User: The target is integration host factor subunit beta from a Verrucomicrobiales bacterium.
Target sequence: MFPIEEHHTLTKKGIAQYVSQQEGTERPVSQHDLQVIVHHTLDCISDALAEGRKVELRNFGVFDVVTRKARVGRNPKKPTVTVQIPPKKTVRFRPGKELKSAVSHLGLAE
Starting minibinder: SSISDEELRAFLDFANGLLLFQVGEQIRAEVKARLAAGDPDAEKELREVERFMERNLREAIEALYRIIDFRRARNQ

Expert: All structures and outcomes here are computed predictions, judged at the binding interface, and none is measured.

User: In the binder's first helix, F11 packs against target I37, H40, T41 and C44. What does F11Y do?

Expert: The mutant is a far better predicted binder and becomes the incumbent. Y11 keeps H40, T41 and C44 but leaves I37, while binder F14 gains target T41 and binder L57 gains target F2. The added hydroxyl may shift how the helix sits, though the contacts do not fully explain so large a gain.

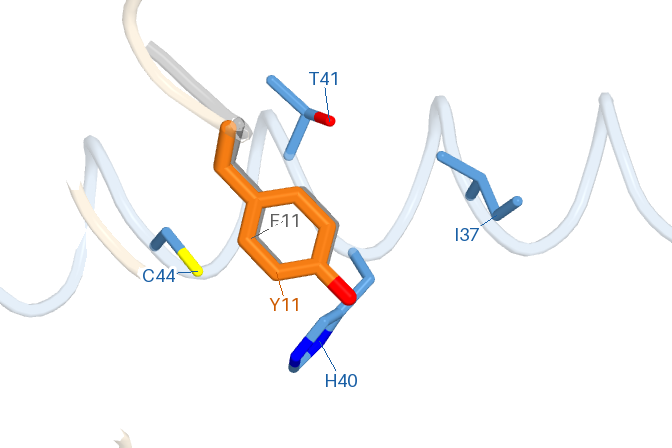
F11Y beside target I37, H40, T41 and C44, with the old side chain gray, the new one orange and target residues blue. Throughout, dashed lines are the polar contacts of just the one model drawn; the text follows the consensus of the predictions, so the two can differ.

User: F52, in the binder's second helix, rests on target A102. How does F52M compare?

Expert: It performs about the same in silico, so the incumbent stays. M52 still covers A102, binder N56 gains a hydrogen bond to target E98, and binder Y65 reaches target V29. A flexible hydrophobic chain seems to serve as well as a ring here.

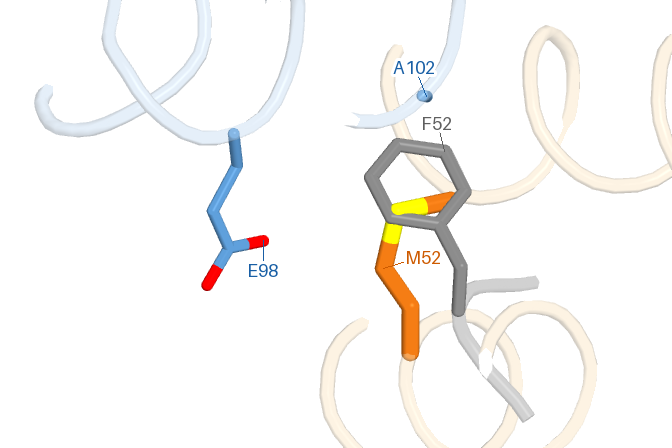
F52M with target E98 and A102.

User: Further along that helix, I61 packs on target V19. What about I61R?

Expert: This is a poorer predicted binder. R61 gives up V19 and hydrogen-bonds to the backbone of target Q22. New packing appears on target Y18, Q22 and V29, but binder E54 and L57 lose target F2. A long, charged side chain is probably a poor replacement for compact hydrophobic packing.

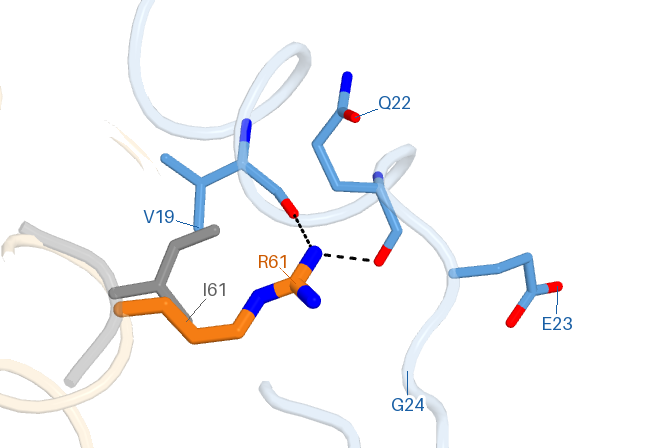
I61R near target V19, Q22, E23 and G24.

User: E30, in the first helix, lies against target L106, while E43, in the second, has no steady target contact. What comes of E30D/E43A?

Expert: Predicted binding is essentially unchanged, and the pair is not kept. The shorter D30 retains L106 and adds a hydrogen bond to the backbone of target G107, and binder E45 forms one with target H105. A43 stays clear of the target. The new bonds bring no evident net benefit.

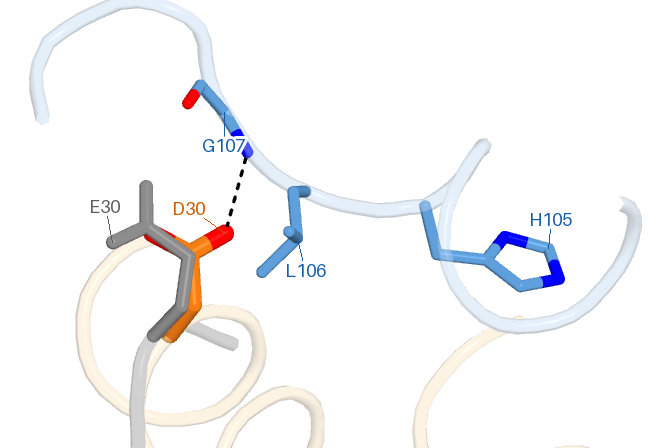
E30D with target H105, L106 and G107.

User: L64, in the second helix, packs against target L34 and I37. And L64Q?

Expert: It underperforms severely in silico. The mutant cannot be placed on the target with confidence, so its contacts are unknown. A plausible reason is that a polar amide gives up water at this hydrophobic patch and finds no bonding partner in return.

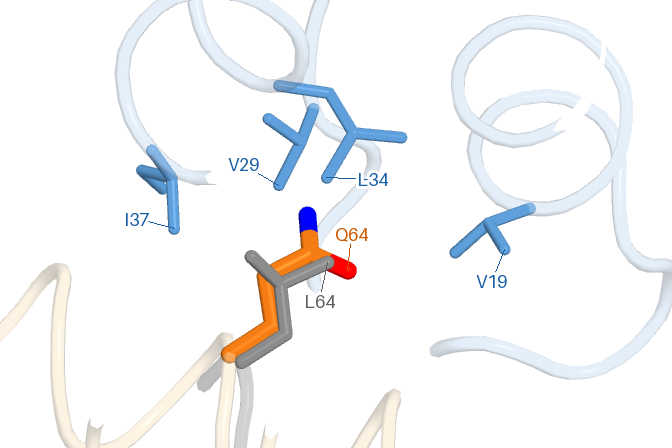
L64Q among target V19, V29, L34 and I37.

User: I27, in the first helix, touches target A102 and L106. How does I27S fare?

Expert: The serine mutant is a poorer predicted binder. S27 hydrogen-bonds to the backbone of A102, but the packing on both residues is gone. That bond apparently cannot repay the loss of hydrophobic bulk.

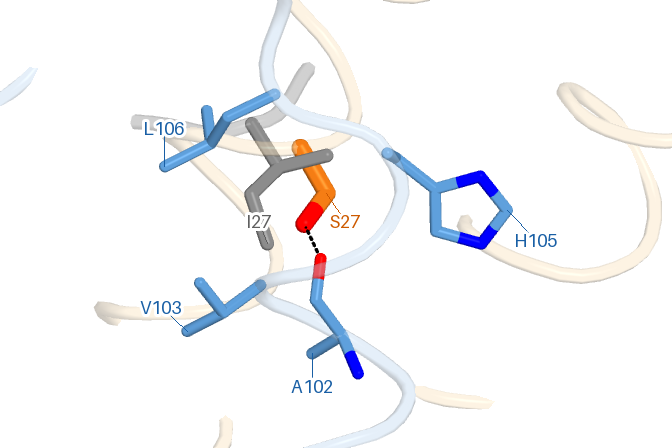
I27S beside target A102, V103, H105 and L106.

User: Also in the first helix, L8 packs on target C44, and L20 on target N59, F60 and L99. What happens with L8M/L20Y?

Expert: It underperforms the incumbent by a wide margin in silico, and no reliable bound arrangement emerges. Tyrosine might be too bulky for the space L20 fills, but the effect cannot be separated from that of L8M.

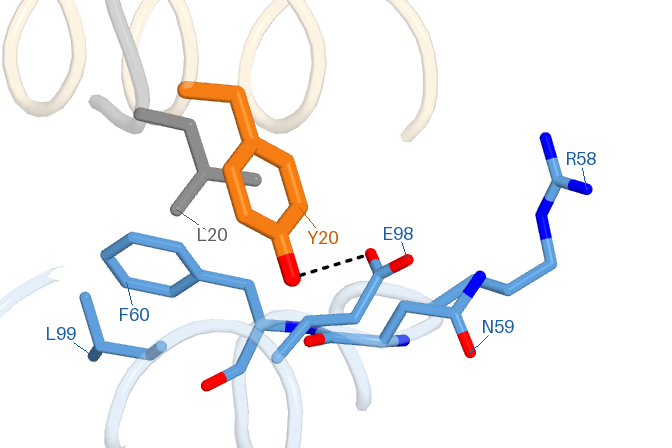
L20Y with target R58, N59, F60, E98 and L99.

User: N56, in the second helix, only grazes target E98. What is the effect of N56S?

Expert: The result is a poorer predicted binder. S56 has no lasting target contact, and binder V49 loses target H105. Asparagine may help position this stretch of helix, although such a faint contact is thin evidence.

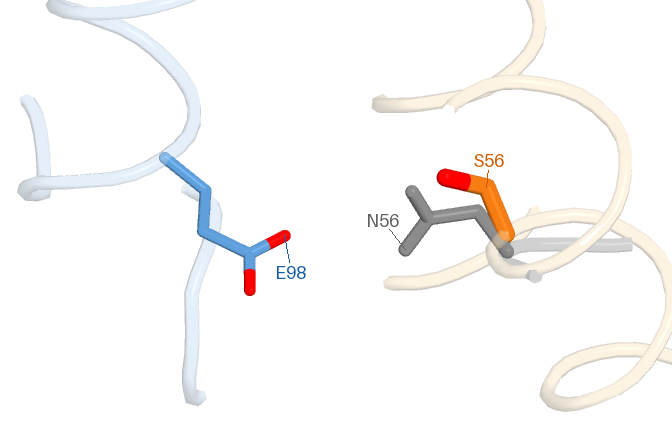
N56S and target E98.

User: Q26, in the first helix, makes no consistent contact with the target. What about Q26L?

Expert: It underperforms in silico. L26 makes no consistent contact either, so the interface offers no explanation for the drop.

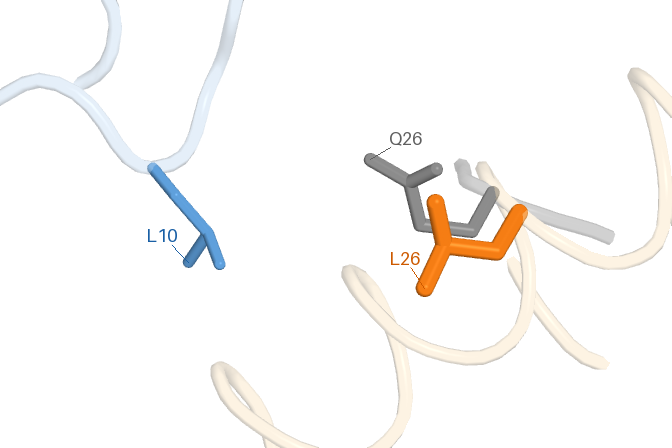
Q26L with target L10.

User: Late in the second helix, D69 forms a salt bridge with target R27. How does D69P do?

Expert: D69P makes a poorer predicted binder. P69 loses the salt bridge and gains nothing in its place. Proline also lacks the backbone NH that helical hydrogen bonding needs, so lost charge pairing and a disturbed helix could both contribute.

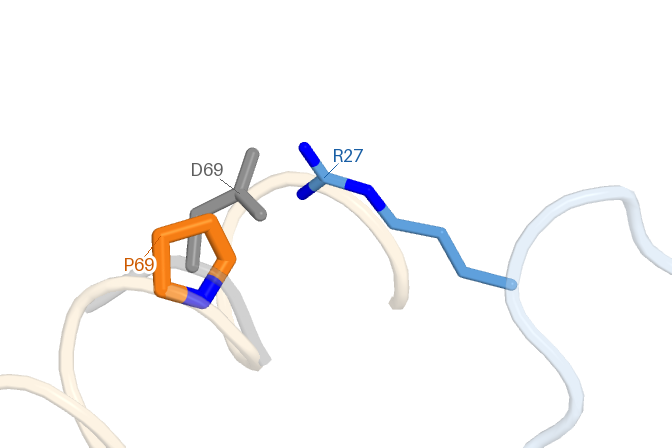
D69P and target R27.

User: Back in the first helix, L8 sits on target C44 and A15 on target L57. What does L8Q/A15M give?

Expert: It gives a much poorer predicted binder. Q8 comes away from the target, while M15 spreads over target T41, L42 and L57. Binder Y11 regains target I37 but loses C44, and binder F14 and E54 lose target T41 and F2, respectively. Methionine may crowd its neighbors, or glutamine may remove a hydrophobic anchor; the pair does not show which.

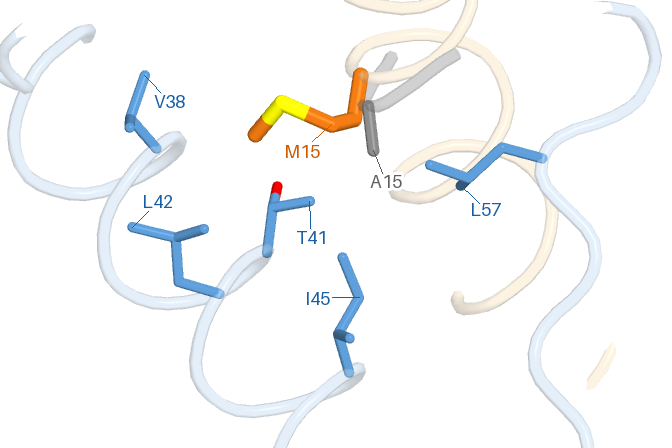
A15M among target V38, T41, L42, I45 and L57.

User: With L8 on target C44 and E30 on target L106, how does L8F/E30D compare?

Expert: It outperforms the incumbent in silico and replaces it, so both substitutions carry forward with F11Y. F8 keeps C44 and extends to target A48 and R53. D30 holds L106 and again hydrogen-bonds to the G107 backbone. The ring's wider coverage is a plausible contributor, especially as E30D/E43A is neutral, but neither substitution appears alone, so the credit belongs to the pair.

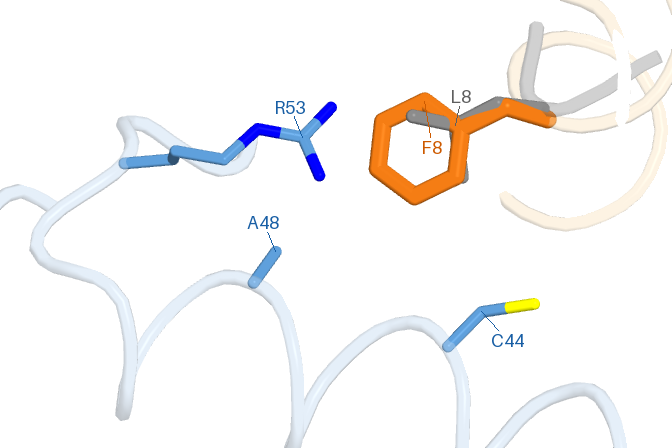
L8F with target C44, A48 and R53.

User: The binder's Q22, in the first helix, packs on target L10. What about Q22L?

Expert: The mutant ties with the incumbent in silico and is not adopted. L22 keeps L10 and adds target I15, while binder R9 loses its hydrogen bond to the backbone of target E56. The gain and loss may offset each other.

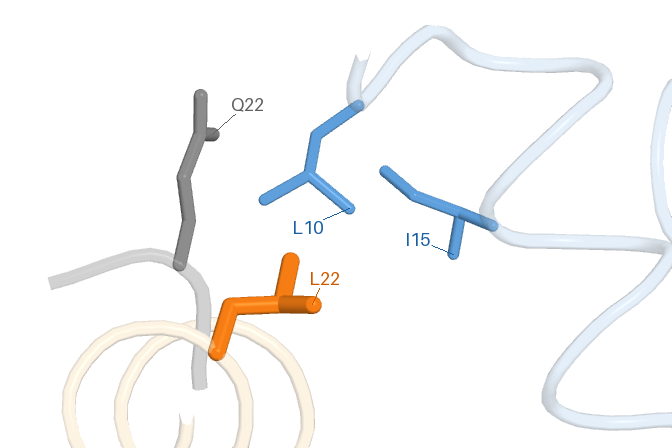
Q22L beside target L10 and I15.

User: The binder's R58, in the second helix, has no stable contact with the target. And R58N?

Expert: It is a comparable predicted binder, and the incumbent stands. N58 also stays free of the target. Binder R9, I27 and Y65 lose their contacts with target E56, H105 and E23, respectively, which suggests that these particular contacts carry little weight.

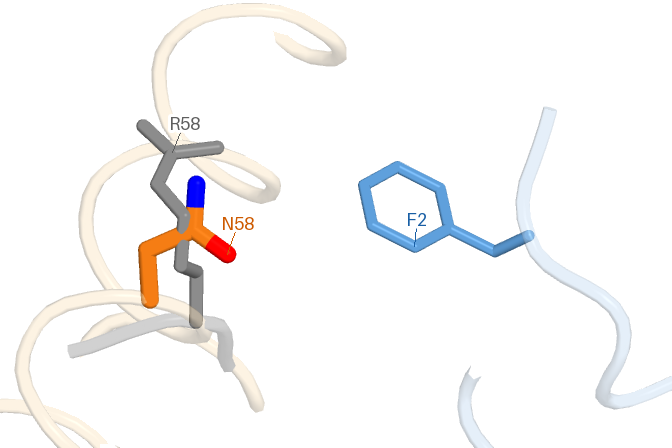
R58N with target F2.

User: I27 now touches target A102, H105 and L106, while R51, in the second helix, has no steady partner on the target. What does I27V/R51E do?

Expert: In silico it draws level, so it is not carried forward. V27 keeps H105 and L106 but loses A102, and E51 remains unengaged. Binder F8 leaves target R53, and binder I61 leaves target Y18. Valine presumably preserves enough hydrophobic packing where serine does not, although the accompanying charge reversal clouds the comparison.

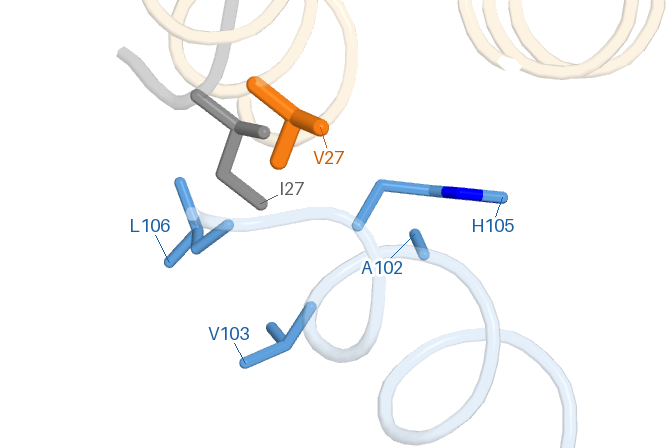
I27V with target A102, V103, H105 and L106.

User: E25, in the first helix, just brushes target H8, T9 and L10. How does E25Y fare?

Expert: It is neither a better nor a poorer predicted binder, and the incumbent remains. Y25 packs on target I4, E5 and H8 and hydrogen-bonds to the I4 backbone. Binder Q22 gains packing on target T9 and hydrogen bonds to the H8 and L10 backbones, while binder F8 loses target R53 and binder Y65 loses target E23. This end of the target may be too flexible for extra contacts to pay off.

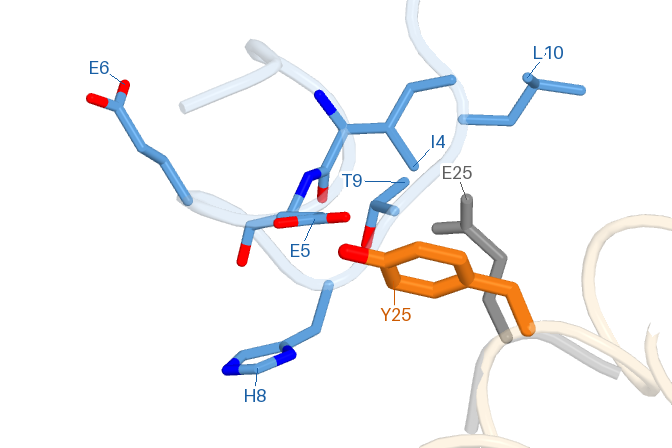
E25Y near target I4, E5, E6, H8, T9 and L10.

User: Which design is best overall, and what does this target want from a binder?

Expert: The best is L8F/F11Y/E30D, a far better predicted binder than the starting design, with a confidently modelled interface.
Final sequence: SSISDEEFRAYLDFANGLLLFQVGEQIRADVKARLAAGDPDAEKELREVERFMERNLREAIEALYRIIDFRRARNQ

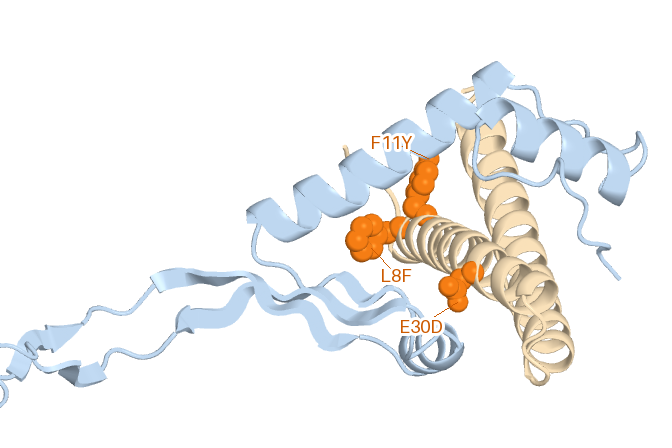
The final complex, with the target pale blue, the binder pale orange and the side chains that differ from the start as orange spheres.

The predictions favor broad hydrophobic coverage by both binder helices. In the first, tyrosine is preferred to phenylalanine at position 11, against target H40, T41 and C44. The best design also has phenylalanine at 8, covering target C44, A48 and R53, together with aspartate at 30, bonded to the target G107 backbone. It retains small A15 against target L57, and L20 against target F60 and L99. Enlarging either fares badly in silico, though only in combination with a substitution at position 8.

Binder position 27 appears to need a hydrophobic side chain, such as isoleucine or valine, near target L106. In the second helix, the predictions favor isoleucine at 61 on target V19 and leucine at 64 on target L34 and I37, with phenylalanine or methionine at 52 on target A102. They also favor keeping binder D69 paired with target R27, and leaving binder Q26 and N56 in place despite their scant contact.

What they disfavor is polar or charged replacements at the hydrophobic positions 27, 61 and 64, and proline at 69. Extra contacts alone are an unreliable guide: new hydrogen bonds do not make up for lost packing at 27 or 61, and reaching further onto the target's N-terminal segment brings no predicted gain.